The target was a transposase: MIRIDSIWLATELMDMRAGTETALARVIAVFGAAKPHCAYLFANRRATRMKVLVHDGFGIWLAARRLNQGKFHWPGIRHGSEMQLDIEQLQALVLGLPWQRAGSSGAITRL

The starting antibody Fv, its heavy (HC) and light (LC) chains each numbered sequentially, was: VH: EVQLVQSGPELKKPGASVKVSCKASGYTFTYMAINWVRQAPGQGLEWMGWIIDGLDKTTYADDFKGRFVFSLDTSVSTAYLQISSLKAEDTAVYYCERPGPDSNWGQGTLVTVSS VL: DIQVTQSPSSLSASVGDRVTITCITSTDIGSFLNWYQQKPGKVPKLLISGASNLRPGVPSRFSGSGSGTDFTLTISSLQPEDVATYYCLQLYGDPSTFGQGTKVEIK

Predicted complex (target, then binder):
Amino acid sequence: MIRIDSIWLATELMDMRAGTETALARVIAVFGAAKPHCAYLFANRRATRMKVLVHDGFGIWLAARRLNQGKFHWPGIRHGSEMQLDIEQLQALVLGLPWQRAGSSGAITRL
Amino acid sequence: EVQLVQSGPELKKPGASVKVSCKASGYTFTYMAINWVRQAPGQGLEWMGWIIDGLDKTTYADDFKGRFVFSLDTSVSTAYLQISSLKAEDTAVYYCERPGPDSNWGQGTLVTVSS
Amino acid sequence: DIQVTQSPSSLSASVGDRVTITCITSTDIGSFLNWYQQKPGKVPKLLISGASNLRPGVPSRFSGSGSGTDFTLTISSLQPEDVATYYCLQLYGDPSTFGQGTKVEIK
């Protein structure tokens, strides 16, 4: 089991053809760092595909995800350039479900 | 209060070397990236490359492969740019920059190379 | 390397004019483009990140738009303090690439 302490979502869009080194450059452009035990999430413009760059303490890896139907509920630019998620929010996000519900686990906006 | 403070201006002769320092304060330097940017007198910005702590990753743009070396000393939160075998065309202001949402630029270091 | 073509290279406009600066990239870079302002004798300053994210403290007359290959910086009502050179930077590729800059002057 890979330990992940923090989950960060970028509102900046990424072309999904990016490889691991290109995705790392994206993480640095948005977050300024690639910290161990952190996951960094990006989506395409249509929010039909997403990528996750993970630093697991020993290295980095990149996972890609596509929904057969529907879209990821990706926050728009008015929510800032990045947001922090908890695990329940991530689980809902990757299933294409709403995750920013009022009165539940709120999104953490990093400004 | 993130701050990047660079070393002072340098006047050098062709063939010499110079080492520009860029000290970070106001944040944890570990796992952070530093970009280096050159600006020759009257010219535009040139992206030179970047270095990141903790991932053994350094990239140089093509024009800066060879004589230009980036390094880090995380114990003193300082990034370095070393230029060897200086040429007159290396005369420029050299900036360090912290990328990302808290983007911050050092004040620049003028390196003048003249015979 | 990803090529960035910035236009115009210079412009003069009157106070209050709408100013538009464009950057076109050689490949689709999503929204990984920053805009920087460099006033005469000063260090560059990040104005807009991710093509359209206005940085805190930057006047609302500045805006950015575009994705893919075509990007625009707009100053809705040019002010005297906006005299500067403006640069775009693509952050998609490694290495990154600056546009050549656009010098903005008051007529």
């Amino acid at each position: 089991m890979i330990r992940i302490d923090s989950i960060w979502l970028a509102t900046e869009l990424m072309d999904m053809r990016a490889g691991t080194e290109t995705a790392l450059a994206r993480v640095i452009a948005v977050f300024g760092a690639a910290k161990p035990h952190c996951a960094y999430l990006f989506a395409n413009r249509r929010a039909t595909r997403m990528k996750v760059l993970v630093h697991d303490g020993f290295g980095i890896w990149l996972a890609a995800r596509r929904l057969n139907q529907g879209k990821f509920h990706w926050p728009g630019i008015r929510h800032g350039s990045e947001m922090q998620l908890d695990i329940e929010q991530l689980q809902a996000l990757v299933l294409g479900l709403p995750w920013q519900r009022a009165g539940s686990s709120g999104a953490i906006t990093r400004l | 209060e993130v701050q990047l403070v660079q070393s002072g201006p340098e006047l050098k002769k062709p063939g010499a070397s110079v080492k520009v320092s860029c000290k970070a304060s106001g944040y944890t330097f570990t796992y952070m990236a530093i970009n280096w940017v050159r600006q020759a007198p009257g010219q535009g910005l040139e992206w030179m490359g970047w270095i990141i702590d903790g991932l053994d990753k350094t990239t140089y743009a093509d024009d800066f492969k060879g004589r230009f070396v980036f390094s880090l000393d995380t114990s003193v939160s300082t990034a370095y740019l070393q230029i060897s075998s200086l040429k007159a065309e290396d005369t420029a202001v050299y900036y360090c920059e912290r990328p990302g949402p808290d983007s911050n630029w050092g004040q620049g270091t003028l390196v003048t190379v003249s015979s | 390397d990803i090529q960035v073509t910035q236009s115009p290279s210079s412009l003069s406009a009157s106070v209050g004019d709408r100013v538009t600066i464009t950057c076109i990239t050689s490949t689709d870079i999503g929204s990984f483009l920053n805009w920087y302002q460099q006033k005469p004798g000063k260090v560059p300053k990040l104005l807009i990140s991710g093509a359209s994210n206005l940085r805190p403290g930057v006047p609302s007359r500045f805006s950015g738009s575009g994705s893919g290959t075509d990007f625009t910086l707009t100053i809705s009502s040019l002010q005297p303090e906006d005299v500067a050179t403006y640069y775009c930077l693509q952050l998609y590729g490694d290495p990154s690439t600056f546009g050549q800059g656009t010098k903005v002057e008051i007529k």

All structures and outcomes here were predicted rather than measured, and real binding may differ.

The model suggested that LC G30D left affinity for the target lower than in the starting design. This CDR-L1 glycine had no lasting contact with the target, and with aspartate the antibody could not be placed reliably. No lost contact explained the result, and the starting design remained the running best.

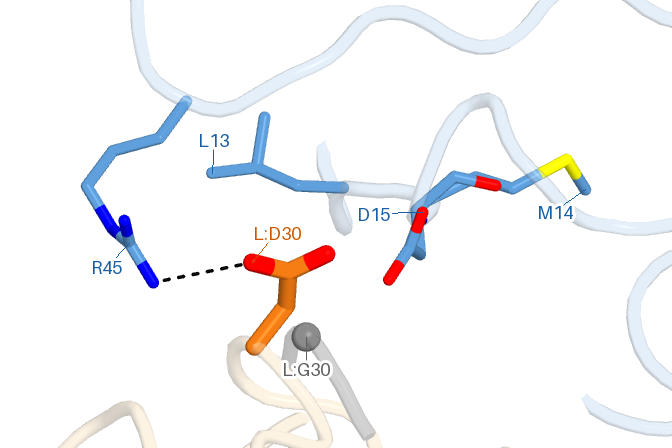
LC G30D is shown with target L13, M14, D15 and R45, with the old residue gray, the new one orange and the target's residues blue. Here and below, any dashes link polar atoms that lie close in one sampled model; the text goes by what most predictions agree on, which may be fewer bonds.

The binder bearing LC Y92W was predicted to engage the target less tightly than the running best did. The CDR-L3 tyrosine had lain against target D15 and R26, hydrogen-bonding to D15 and, through its backbone, to R26. Tryptophan gave no dependable complex, perhaps because its larger ring fitted this polar site poorly.

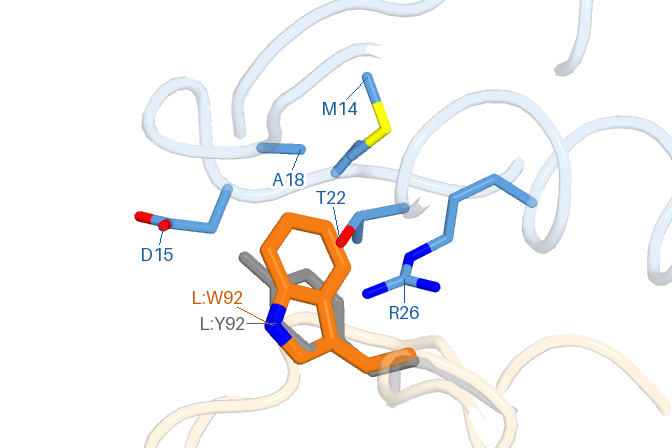
LC Y92W is overlaid on the earlier pose beside target D15 and R26.

The computed effect of HC G100V/LC Y92L was to reduce binding. The CDR-H3 glycine had only grazed target residues I28 to G32. Valine may have crowded that stretch, or leucine may have been a poor substitute for tyrosine against target D15 and R26. The variant's placement was uncertain, and the two edits could not be judged separately.

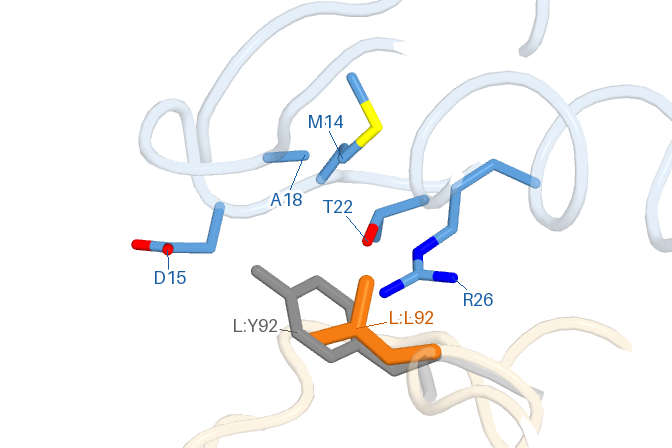
LC Y92L is overlaid on the earlier pose beside target D15 and R26.

In the LC L91D/Y92D variant, predicted recognition of the target was poorer. The leucine had rested on target A29, next to the tyrosine's contacts with target D15 and R26. No clear binding mode emerged. Adjacent carboxylates may have been costly to bury where larger, less polar side chains had sat.

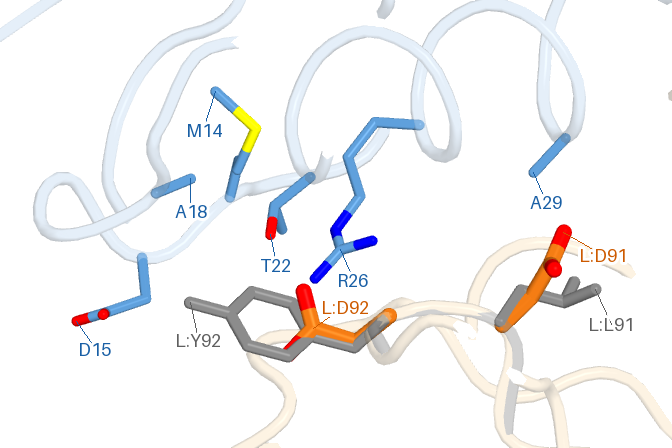
LC L91D/Y92D is overlaid on the earlier pose beside target D15, R26 and A29.

HC Y31T was predicted to be detrimental to binding. The CDR-H1 tyrosine had leaned on target K35 and P36, while its backbone hydrogen-bonded to that of target A34. The threonine variant could not be positioned with confidence. A side chain branched so close to the backbone may have disturbed that pairing.

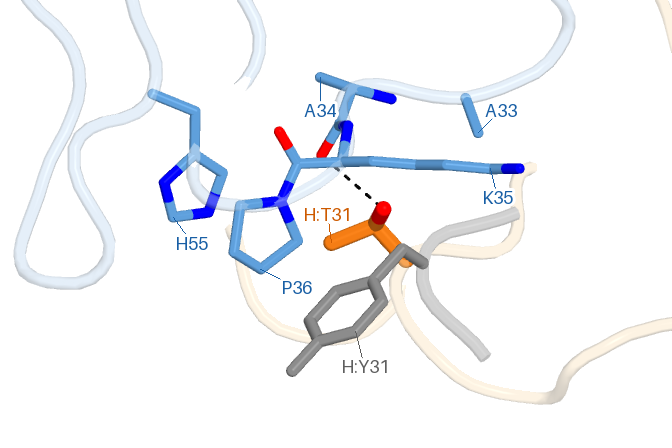
HC Y31T is shown with target A34, K35 and P36.

The model suggested that HC L55T/LC P95V lowered affinity. The CDR-H2 leucine had nestled against target L24, H55 and I60, whereas the CDR-L3 proline made no persistent contact. A shorter, more polar threonine plausibly suited that largely hydrophobic patch less well, but the variant's geometry was unresolved and the proline edit may also have mattered.

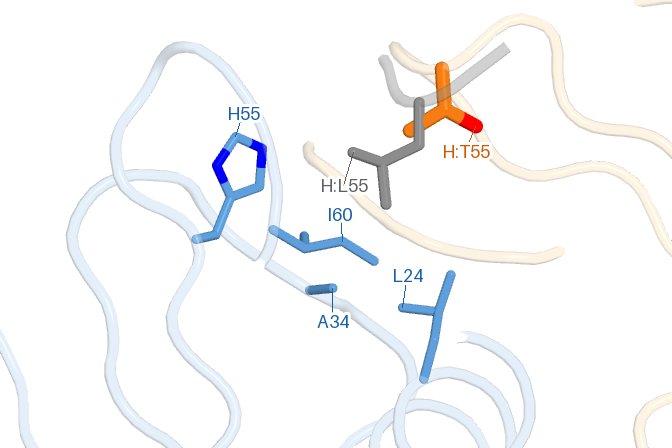
HC L55T is overlaid on the earlier pose beside target L24, H55 and I60.

The binder bearing LC R55Y was expected to engage the target less tightly than the running best, still the starting design. The CDR-L2 arginine had merely brushed target S81, and tyrosine yielded no trustworthy arrangement of the complex. So slight a contact did not explain the loss.

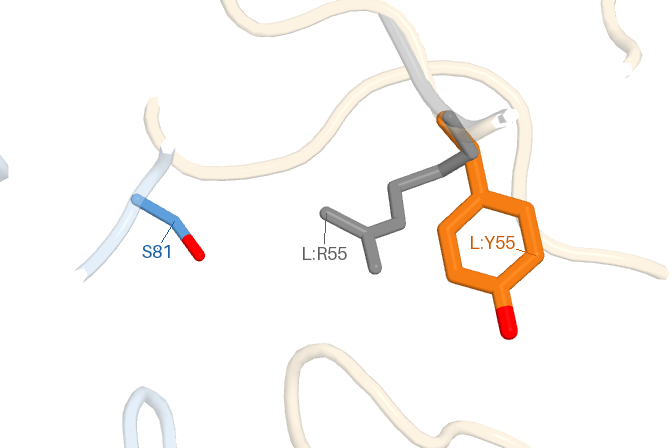
LC R55Y is overlaid on the earlier pose beside target S81.

The predicted effect of HC Y31D/LC F32Y was to improve binding, and this variant became the running best. The CDR-L1 phenylalanine had sat among target L13, M14, R26, A29, V30 and F42. Tyrosine kept L13, R26 and A29, reached target E12 and added a hydrogen bond to the L13 backbone. HC D31 still lay against target K35 and P36 but lacked the backbone bond to A34. Elsewhere, LC L91 lost target A29, and LC Y92 lost its packing and hydrogen bond with target D15. A ring that both covered the surface and satisfied a backbone polar group may have outweighed these losses, although neither edit was tested alone.

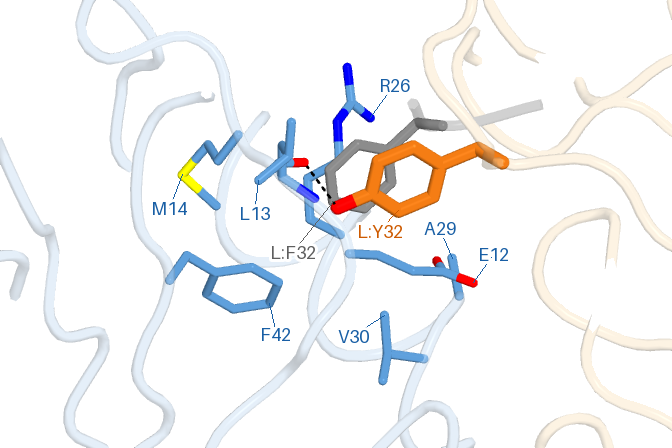
LC F32Y is shown with target E12, L13, R26 and A29.

In the HC M32Y variant, modelled recognition of the target was better, and the edit was carried forward. Methionine at this CDR-H1 position had touched only target A33, while tyrosine spread across G32, A33 and K35. HC D31 regained the backbone hydrogen bond to target A34, though HC A33 lost contact with target I28. The broad ring probably helped seat CDR-H1 along this target loop.

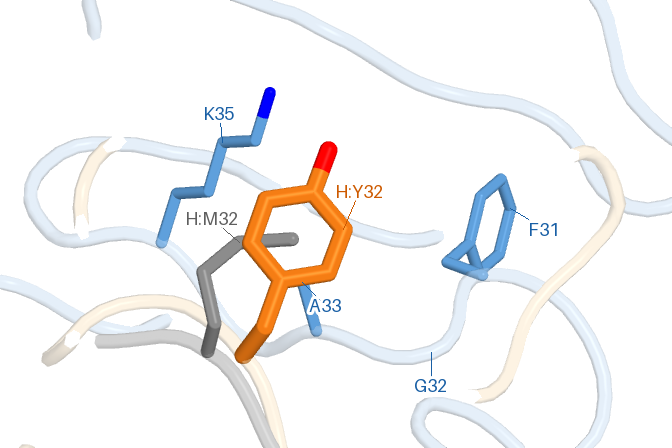
HC M32Y is shown with target G32, A33 and K35.

LC G50E was predicted to be detrimental relative to the running best. The CDR-L2 glycine had scarcely reached target E12 and I77. Glutamate pressed against target E12, V30 and S81, and the backbone of LC S31 gained a hydrogen bond to E12. However, the new carboxylate lay close to that of E12, and repulsion or crowding probably outweighed the added contact.

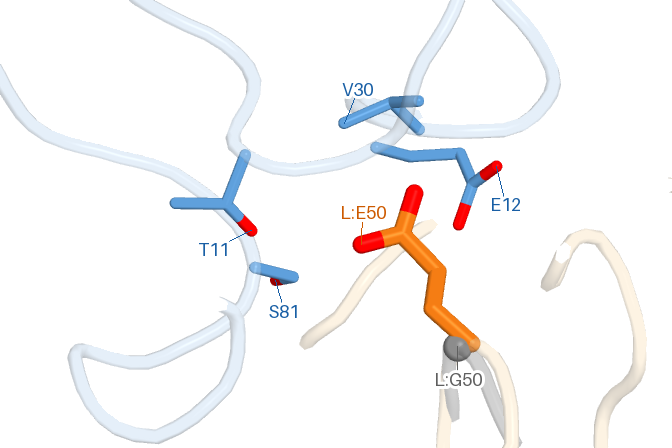
LC G50E is shown with target E12, V30 and S81.

The model suggested that HC Y32D left affinity far lower than before. Aspartate formed a salt bridge with target K35 but gave up the ring's packing across G32, A33 and K35. HC D31 also lost target K35, and HC P99 lost target G32. In return, the HC T30 backbone bonded to target K35, and HC A33 again met target I28. Charge pairing was apparently a poor replacement for covering the loop.

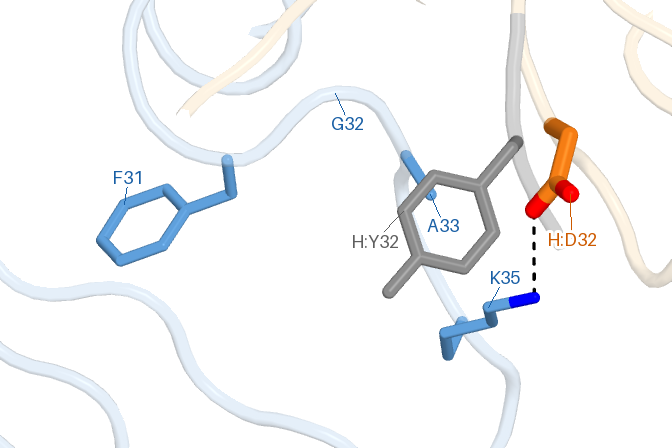
HC Y32D is shown with target G32, A33 and K35.

The binder bearing LC S31D was predicted to engage the target about as tightly as the running best did, and it was not adopted. The CDR-L1 serine had skimmed target E12, and aspartate made fuller contact with it. HC Y32 gained a hydrogen bond to target K35, and LC R55 a salt bridge to target E82. Bringing acidic side chains together may have offset those gains.

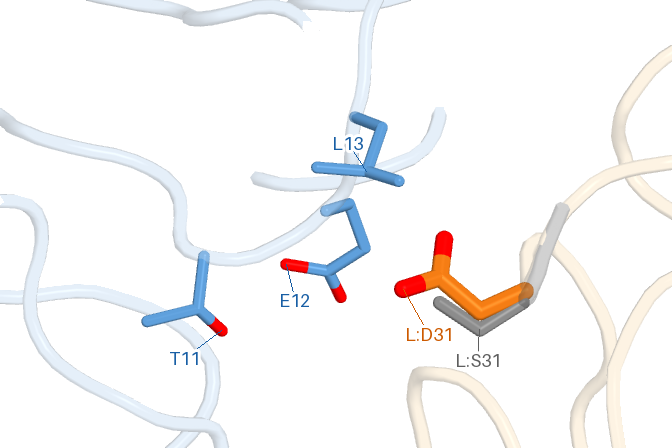
LC S31D is shown with target T11, E12 and L13.

The computed effect of HC P101Y/LC R55F was to reduce binding. The CDR-H3 proline had fitted against target F31 and E82, whereas tyrosine only grazed E82. Phenylalanine lost the arginine's faint contact with target S81, and LC N53 also parted from S81. The proline's compact ring may have suited this edge better, but either edit could have been responsible.

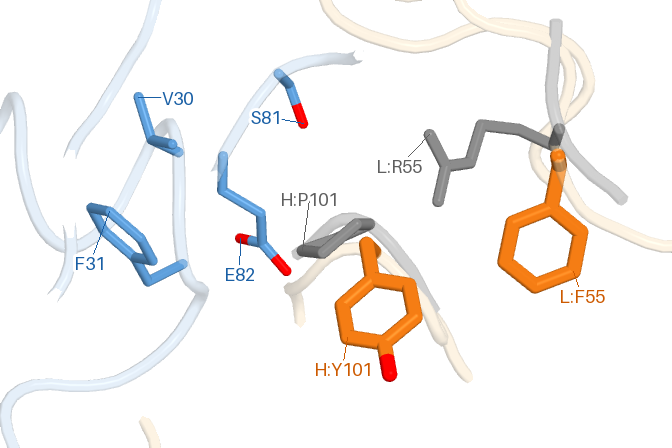
HC P101Y/LC R55F is shown with target F31, S81 and E82.

In the HC G54I/LC G50R variant, predicted recognition was far poorer. Both glycines had made only marginal contact. Isoleucine in CDR-H2 now met target P36 and H55, while arginine lay against target E12 and V30, formed salt bridges with E12 and E82, and hydrogen-bonded to S81. Yet HC A33 lost its backbone hydrogen bond to target G32, HC P99 lost its contact with that glycine, and HC P101 lost target E82. Bulk at one or both sites may have levered the heavy chain out of position.

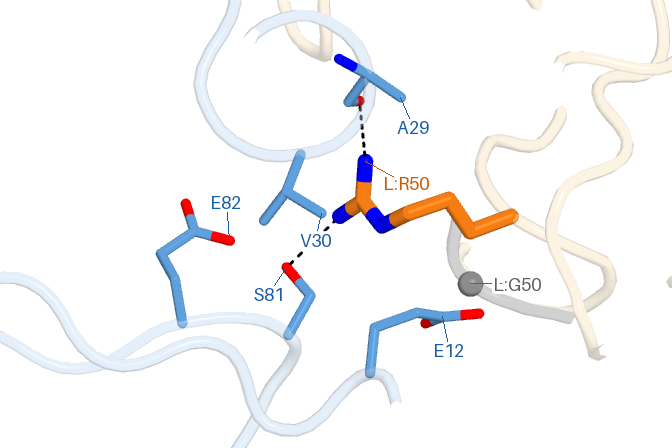
LC G50R is shown with target E12, V30, S81 and E82.

HC G54S was predicted to be beneficial for binding, and it joined the running best. Where glycine had hardly touched target H55, serine hydrogen-bonded to it through the backbone and used its hydroxyl to bond to the backbone of target A34. HC I52 also gained contact with target A33, and HC L55 with target A34. Serine seemed small enough to add polar bonds without displacing its neighbours.

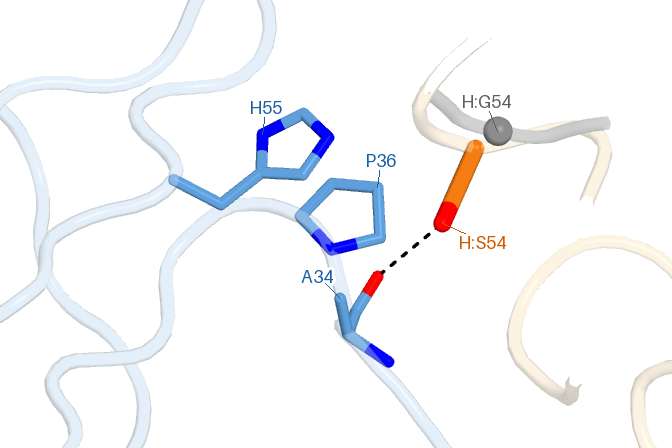
HC G54S is shown with target A34, P36 and H55.

The model suggested that LC P95S left affinity about where it was, and proline was retained. Neither residue made sustained contact with the target, consistent with a CDR-L3 position outside the binding surface.

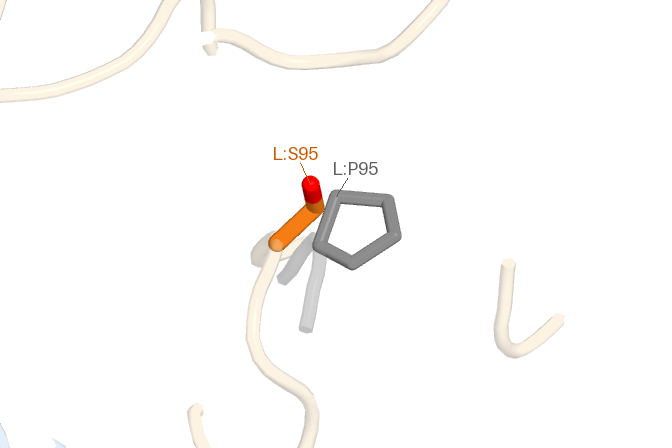
LC P95S is shown with no target residue near enough to draw.

What HC T58R did to predicted binding was essentially nothing, and threonine stayed. Neither side chain at this CDR-H2 position held a contact with the target. Nearby changes appeared to balance: HC A33, HC L55 and HC K57 gained target I28, H55 and L24, respectively, while HC I52 lost target A33 and HC L55 lost target A34.

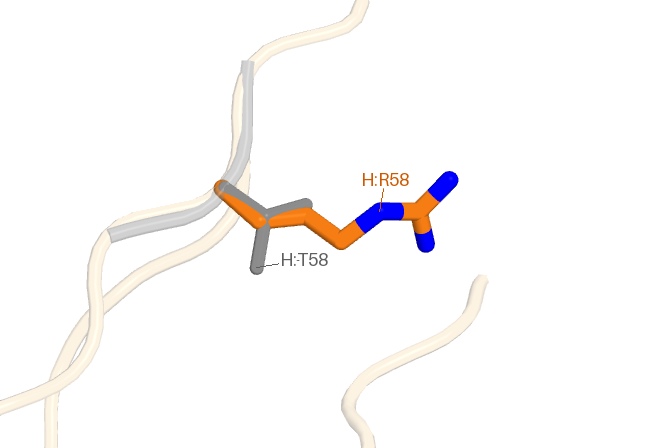
HC T58R is shown with no target residue near enough to draw.

The best design overall carried HC Y31D/M32Y/G54S and LC F32Y. It was predicted to bind far better than the starting design, with moderate confidence in the modelled interface. Its sequence was: VH: EVQLVQSGPELKKPGASVKVSCKASGYTFTDYAINWVRQAPGQGLEWMGWIIDSLDKTTYADDFKGRFVFSLDTSVSTAYLQISSLKAEDTAVYYCERPGPDSNWGQGTLVTVSS VL: DIQVTQSPSSLSASVGDRVTITCITSTDIGSYLNWYQQKPGKVPKLLISGASNLRPGVPSRFSGSGSGTDFTLTISSLQPEDVATYYCLQLYGDPSTFGQGTKVEIK

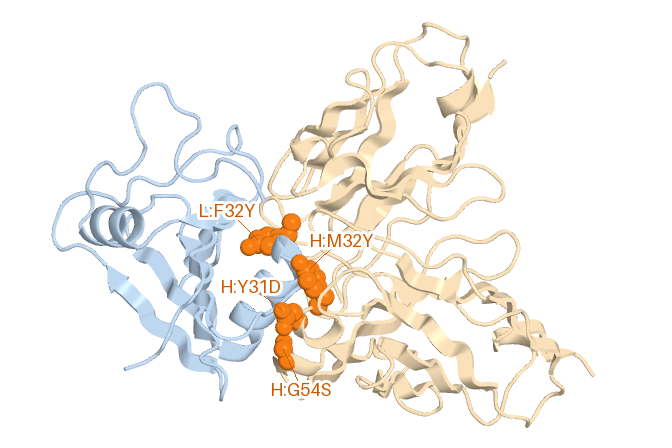
The whole final complex is shown with the target pale blue, the binder pale orange and the side chains that differ from the start as orange spheres.

The predictions favored a binder that followed the target's G32 to K35 loop closely. This meant backbone hydrogen bonds from HC D31 and HC A33, a broad aromatic ring at HC 32 and a small hydroxyl side chain at HC 54. Around them, hydrophobic HC W50 covered target I28, HC L55 covered target L24 and I60, HC K57 paired with target E21, and HC P99 and HC P101 rested on target G32 and F31. On the light chain, the favored design had tyrosine at LC 32, bonding to the target L13 backbone, and at LC 92, against target R26, while LC N53 met target I77, G80 and S81.

The predictions argued against trading the HC 32 ring for an acid or placing glutamate at LC 50 beside target E12. Every variant that enlarged LC G50 or replaced LC R55 or LC Y92 also fared worse, though several carried another edit. New salt bridges did not suffice to improve predicted binding. The favored variants instead added packing or hydrogen bonds to the target's backbone while keeping the heavy chain seated on its loop.